The target was a bacterial DUF5655 domain-containing protein, possibly a single domain of it.

Target sequence: MSEDELFSNKASNVYEIYSKILDLLKEIGAFEIEFKKTSIHLLNKSSFGGVHPKKKWLDFNLVTNHQIEHEKITKIEQVSKKRFHNNFRFHNVDELNQEFLILLKESYQLMC

The starting binder, a 66-residue minibinder: QPLIQDNLSDEENRERYFELLRRMYRRRGARFALRFLLKQAANAPESQKAAYLEIIARFLRFIARQ

Modelled complex:
């Protein structure tokens, strides 16, 4: 599944949000991208994030080792004692704020 | 800041969309950006087809000037 196939039938802001997340990550460090059938996995040495394009928004999963708070989180799943999967729902690129950047960097560093 | 909903009859949305295409071109090149644009145009409702055709023409001129 190519990158354009995941985004081309969705609102253009969905790709805009994804592209901004990649820009933020390039300032953090090297990472790898795995394209799946309906999602994209972001890896340092292991997966720290998952991108799930939807029709009019982007769902983004972020791995943390502690409970976090952010206004765009829609669901938190504790998958083990020290691992949390945090689902963010973004409708606009402006929602990728400094608090999100801090969390993104922490998750990237955790999964090295 | 209005959410971009692919209403490209609106001038502000067209300019923001074109800026997205320019960033896409810079990051991934002409082939990727054109494939993205053409697939969006093909999937667009009939009311938006004319706006997409104008954007396609404008983007081709942009590429030619690079």
């Amino acid at each position: 599944m190519s990158e354009d196939e995941l985004f081309s039938n969705k609102a253009s802001n969905v790709y805009e949000i994804y592209s901004k997340i990649l820009d933020l990550l390039k300032e953090i460090g090297a990472f790898e991208i795995e394209f799946k059938k309906t999602s994209i996995h972001l890896l340092n040495k292991s997966s720290f994030g998952g991108v799930h394009p939807k029709k009019k928004w982007l769902d983004f999963n972020l791995v943390t080792n502690h409970q976090i708070e952010h206004e765009k989180i829609t669901k938190i799943e504790q998958v083990s004692k020290k691992r949390f999967h945090n689902n963010f729902r973004f409708h606009n690129v402006d929602e990728l704020n400094q608090e999100f950047l801090i969390l993104l960097k922490e998750s990237y560093q955790l999964m090295c | 800041q209005p959410l971009i909903q692919d209403n490209l009859s609106d001038e502000e949305n067209r300019e923001r969309y074109f800026e997205l295409l320019r960033r896409m071109y810079r990051r991934r090149g002409a082939r990727f950006a054109l494939r993205f644009l053409l697939k969006q145009a093909a999937n667009a409702p009939e009311s938006q087809k004319a706006a997409y055709l104008e954007i396609i023409a404008r983007f081709l001129r942009f590429i030619a000037r690079q």

The site lay mostly near the target's N-terminus, taking in helical residues E3, D4 and F7, a loop from S8 to A11, and a helix face running from S12 to K26, with N92 and V93 nearby. All structures and outcomes here are a model's predictions, plausible but untested by experiment. Each round made a substitution in the parent, the best binder up to that point, and only an improvement was carried forward.

Round 1 made M24→L in the binder's first helix. The starting design could not be placed reliably on the target, so M24 had no assignable contacts. With leucine introduced, binding was predicted to weaken. The variant could not be placed either, leaving no structural explanation.

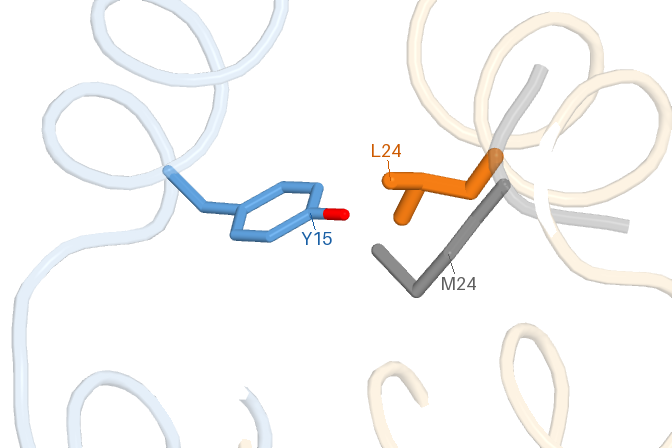
M24→L near target Y15, with the old side chain in gray, the new one in orange and the target in blue. Only one of the repeated predictions is pictured each time, with dashes for its possible hydrogen bonds; the description keeps to bonds found in a majority of the models.

Round 2 tried Y17→F, removing a hydroxyl from another first-helix residue whose partners were unknown. The prediction put it level with the parent, which was retained. There was still no settled binding mode, so the tie said little about the hydroxyl's role at an interface.

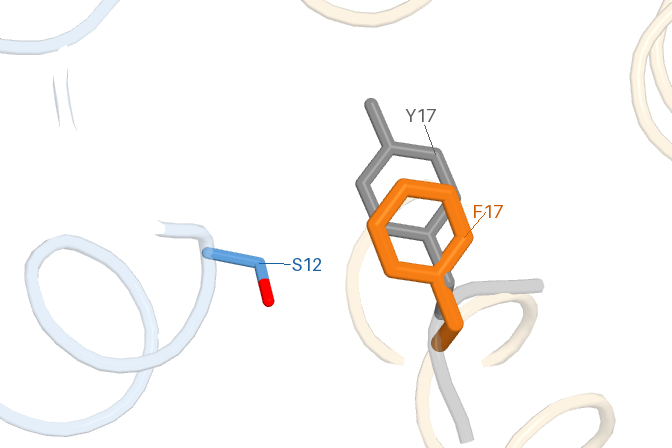
Y17→F beside target S12.

Round 3 reversed a charge in the second helix with K39→E, again with no known contacts for the old residue. This left the modelled hold on the target looser. The binder's position remained uncertain, and the loss could not be traced to any contact.

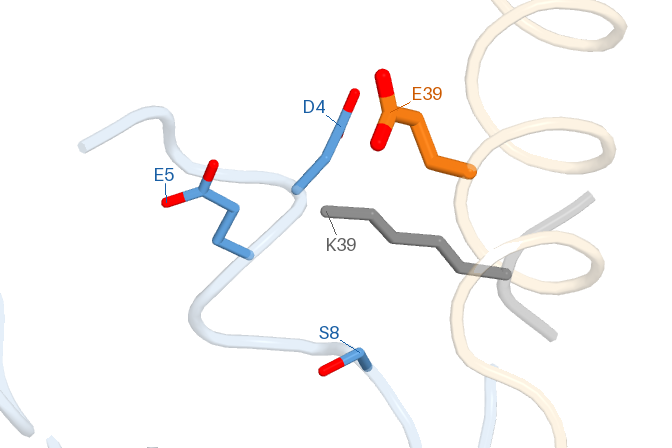
K39→E with target D4, E5 and S8.

Round 4 made R28→A in the first helix, trading a long, positive side chain with no defined partners for a methyl group. Predicted binding improved greatly, and the variant became the parent. The binder now had a well-defined position, with A28 resting against target E3. Arginine might seem the natural neighbor for a glutamate, but this close approach may have left no room for it.

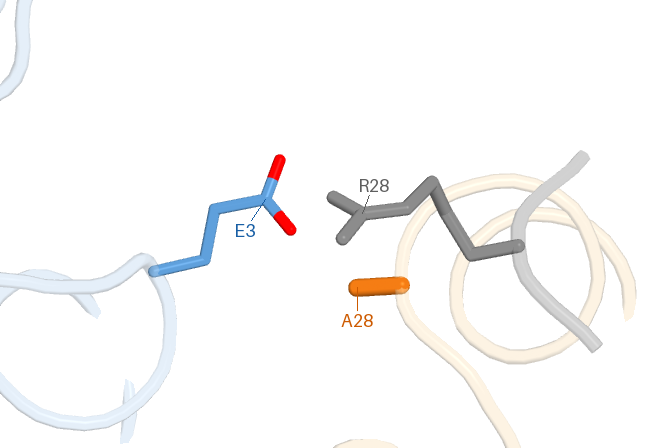
R28→A beside target E3.

Round 5 tested F36→L in the second helix, where the new parent's phenylalanine lay against target F7, S8 and S12. The model ranked it far below the parent, and the binder no longer docked convincingly. Leucine is also hydrophobic, so the missing ingredient was probably the ring's size or flat shape.

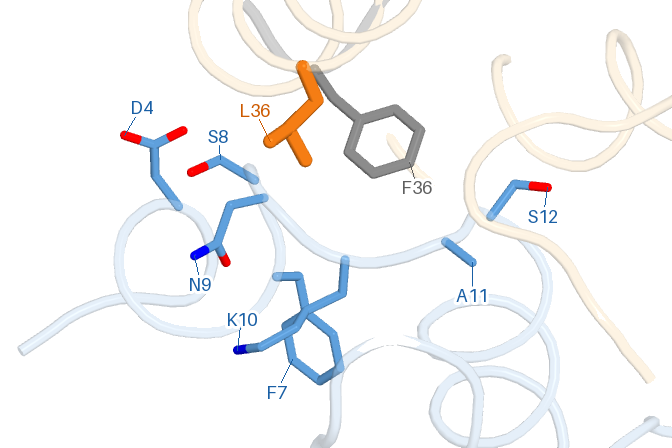
F36→L laid onto the earlier design's pose, with target residues including F7, S8 and S12.

Round 6 introduced Q5→K in the binder's N-terminal loop. The glutamine had touched target A11 and hydrogen-bonded to both the backbone and side chain of target S12. The predicted grip loosened. K5 found no lasting partner, although binder K39 gained a hydrogen bond to target N9. An amide can both donate and accept hydrogen bonds, whereas lysine's amine only donates, which may explain the poor exchange.

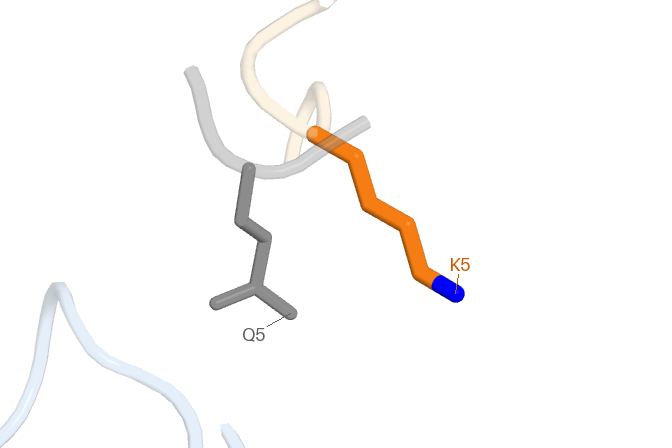
Q5→K with the old binder laid onto the new pose and no target residue near enough to draw.

Round 7 shortened the same glutamine, the partner of target A11 and S12, with Q5→A. Binding was predicted to weaken. Alanine only grazed S12, and binder F36 lost contact with target F7. Since no charge had been added this time, losing the glutamine's interactions seemed costly in itself.

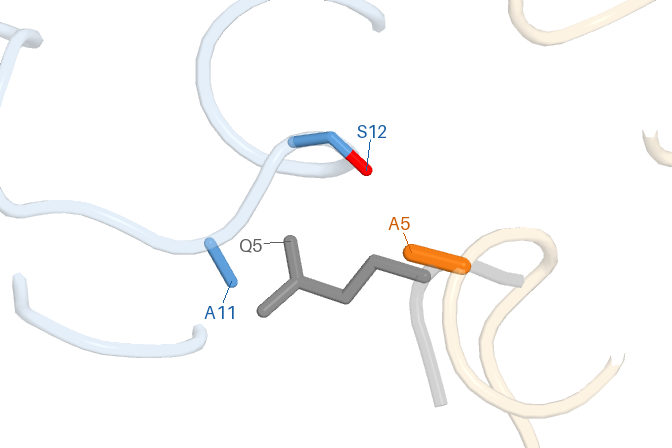
Q5→A with target A11 and S12.

Round 8 used Q5→W to put a large aromatic group where the amide had met target A11 and S12. In the predictions it fell far below the parent. Tryptophan did lie against target S12, N13 and E16, but without the glutamine's hydrogen bonds. Together, the substitutions here suggested that a precise polar fit mattered more than bulk.

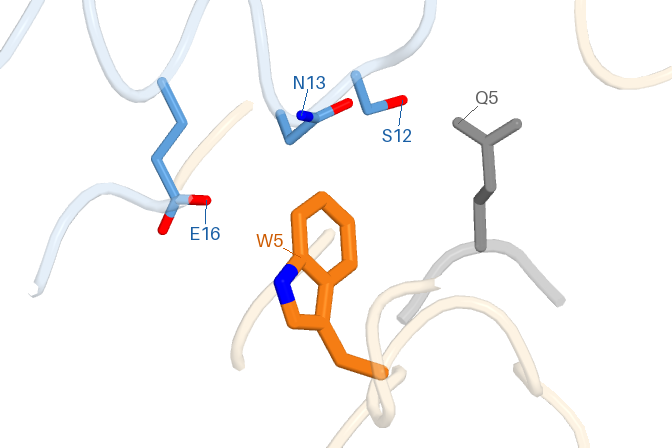
Q5→W with target S12, N13 and E16, the old binder laid onto the new pose.

Round 9 made F36→D, replacing the ring that sat against target F7, S8 and S12. The computed hold became far looser, and no dependable binding mode remained. Aspartate is short and costly to take out of water, and like leucine it presumably could not supply the ring's packing surface.

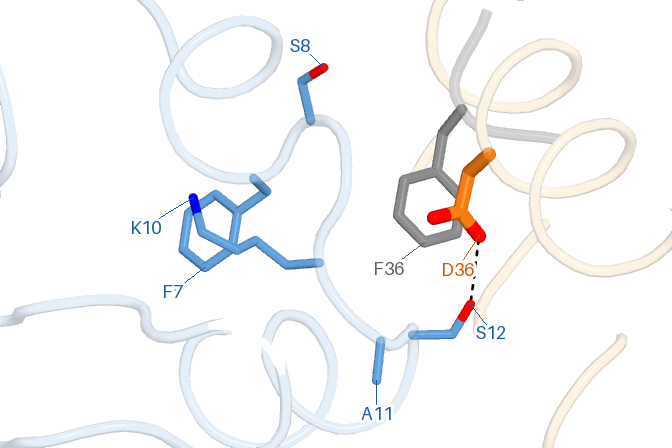
F36→D with target F7, S8, K10, A11 and S12.

Round 10 tried M24→I on the first-helix methionine, which in this parent leaned on target Y15. Binding was predicted to weaken greatly, and the model could no longer settle on a placement. Isoleucine branches next to the backbone and leucine one carbon further out. Both fared worse, hinting that a flexible, unbranched chain fitted best, though leucine had been tested before the binder had a defined position.

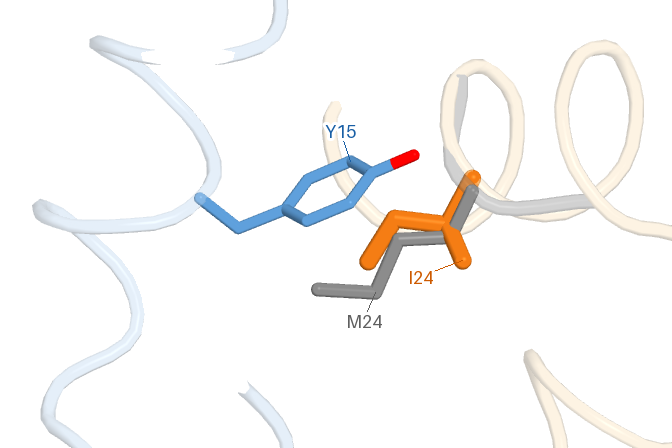
M24→I beside target Y15.

Round 11 made Q40→N in the second helix, shortening a side chain that hydrogen-bonded to the backbone of target K10. The model placed it below the parent. Asparagine made no consistent contact, binder Q5 came away from target A11, and binder F36 from target F7. The amide was probably now too short to reach.

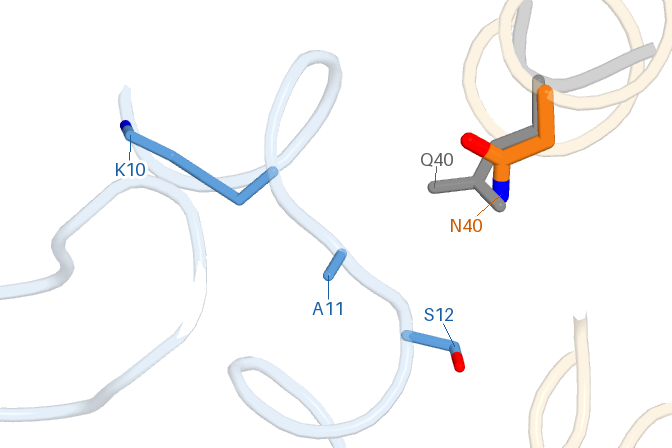
Q40→N with target K10, A11 and S12.

Round 12 introduced R23→K in the first helix, where the arginine formed a salt bridge with target D23. The predicted hold tightened, and K23 joined A28 in the parent. Lysine kept the salt bridge, while binder K39 stopped touching target N9. The slimmer side chain may have fitted more easily, but the contacts did not clearly explain the gain.

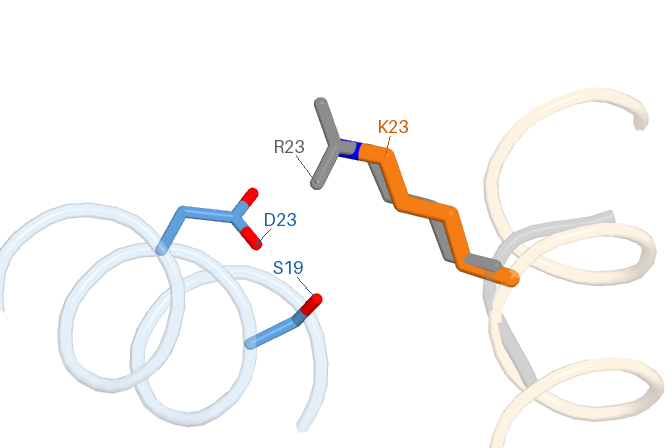
R23→K with target S19 and D23.

Round 13 repeated F36→L in this updated parent, whose ring still met target F7, S8 and S12. Predicted binding again weakened greatly. This time the complex was interpretable, and leucine reached only S12. Binder Q5 lost its packing with target A11 and its bond to the S12 backbone. New hydrogen bonds from binder Q1 to target D94 and binder Q5 to target N13 evidently did not compensate. The ring seemed to help seat other parts of the binder too.

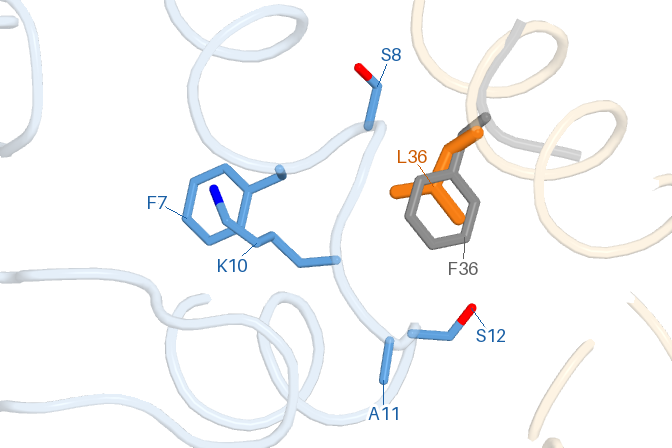
F36→L with target F7, S8, K10, A11 and S12.

Round 14 tested L20→E at a first-helix leucine nestled among target S12, Y15 and E16. It was computed to rank far below the parent, and the binder lost its defined position. The likely cause was replacing hydrophobic packing with a partly buried negative charge, close to the target's own acidic E16.

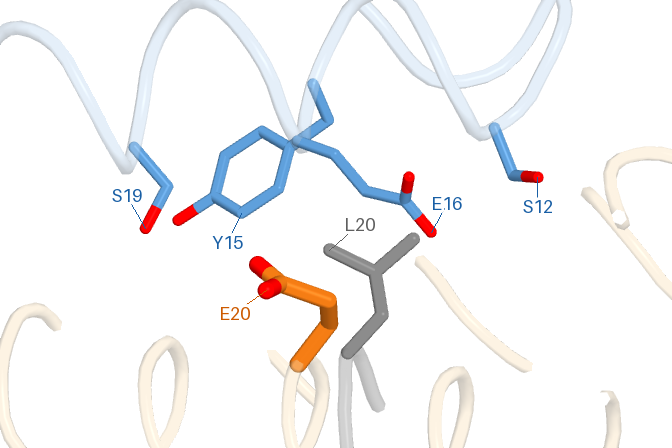
L20→E with target S12, Y15, E16 and S19.

Round 15 made Y17→Q, exchanging the ring that rested on target S12 for an amide. This left the expected hold far looser. Q17 had no stable contact, binder L3 left target N13, and binder Q5 lost target A11 and its bond to the S12 backbone. The backbone of binder Q1 bonded to S12 instead. The ring may have helped position the binder's N-terminal loop. That would fit the earlier tie with phenylalanine, although that result came from a binder with no settled placement.

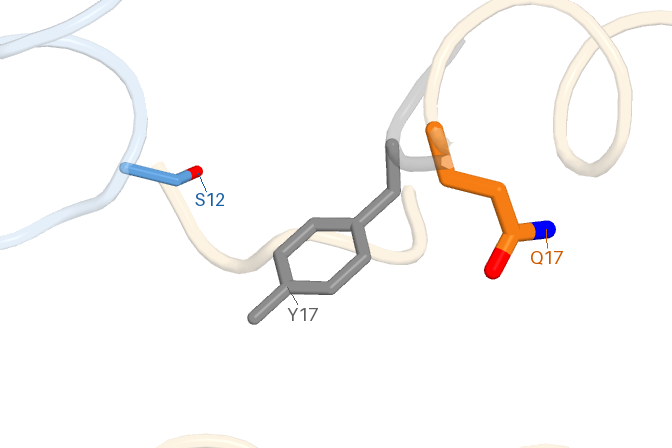
Y17→Q beside target S12.

Round 16 tried R27→E in the first helix. The arginine hydrogen-bonded to the backbone and side chain of target S19, touched target L22 and formed a salt bridge with target D23, while lying near the target's positive K26. With glutamate introduced, binding was predicted to weaken. E27 hydrogen-bonded to target Y15 and S19, and binder K23 also bonded to S19, but binder A28 lost target E3. Attraction to D23 had given way to neighboring negative charges, which probably outweighed the new bonds.

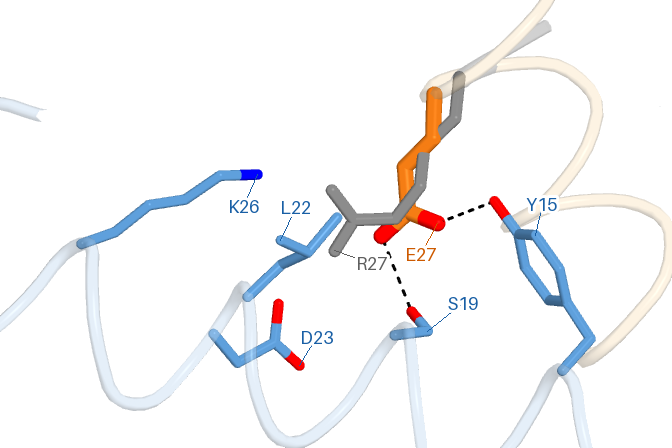
R27→E with target Y15, S19, L22, D23 and K26.

Round 17 made R27→Y at the same arginine, among target S19, L22, D23 and K26. The prediction placed it above the parent, and it was carried forward. Tyrosine lay along S19, L22 and K26 and hydrogen-bonded to D23, while binder K23 gained packing and a hydrogen bond with S19. The neutral ring plausibly relieved the repulsion from K26 while still giving D23 a partner.

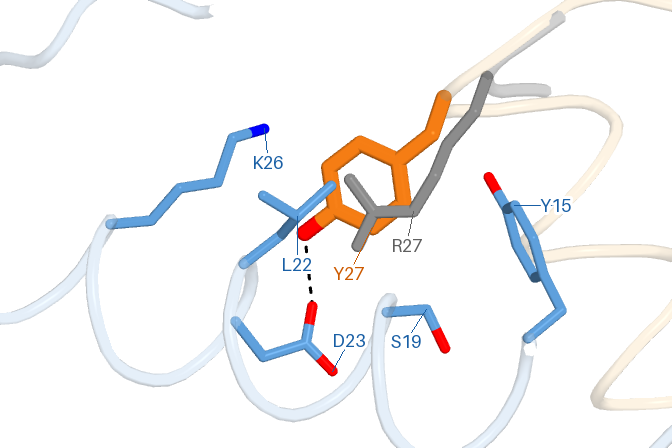
R27→Y with target Y15, S19, L22, D23 and K26.

Round 18 introduced Y27→F, removing the hydroxyl from the tyrosine that touched target S19, L22 and K26 and bonded to target D23. The modelled hold became far looser. Phenylalanine kept the packing but lost the hydrogen bond. Arginine and tyrosine could both donate a hydrogen bond to D23, whereas glutamate and phenylalanine could not, so satisfying that aspartate appeared central to this position.

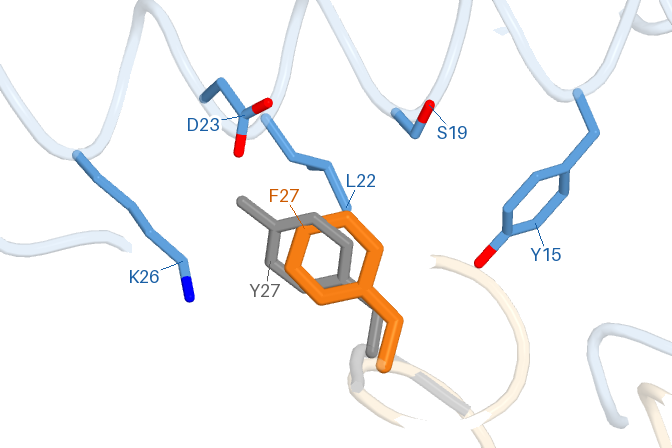
Y27→F with target Y15, S19, L22, D23 and K26.

The best design was therefore the one from round 17, R28→A + R23→K + R27→Y. It had a confidently modelled interface and was predicted to bind far better than the starting design.

Final sequence: QPLIQDNLSDEENRERYFELLRKMYRYAGARFALRFLLKQAANAPESQKAAYLEIIARFLRFIARQ

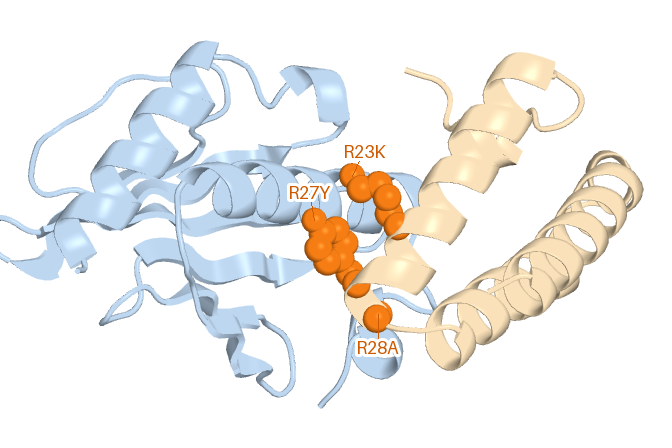
The whole final complex, with the target in pale blue, the binder in pale orange and the side chains that differ from the start as orange spheres.

Overall, the predictions favored a binder whose first helix presented hydrophobic side chains to the target helix around Y15, with polar partners on either side. Binder L20 and M24 packed against that tyrosine, and the ring of binder Y17 covered target S12. Positive side chains met the target's acids, with binder R16 pairing with E16 and binder K23 with D23. Binder position 27 did best with tyrosine, which combined packing with a hydrogen bond to D23, and position 28 did far better with a small alanine than with arginine.

On the binder's second helix, the predictions favored an aromatic F36 against target F7 and S12, and glutamine over the shorter asparagine at position 40, although Q40 was not among the final contacts. Binder F32 lay against target E3, D4, F7 and Y15, but like L3 and R16 it was never varied. In the binder's loop, Q5 was the preferred partner for target S12. The changes to avoid, by these predictions, were acids at binder positions 20, 27 and 36, branched side chains at 24, loss of the rings at 17 and 36, and removal of the hydrogen-bonding groups at 5 and 27.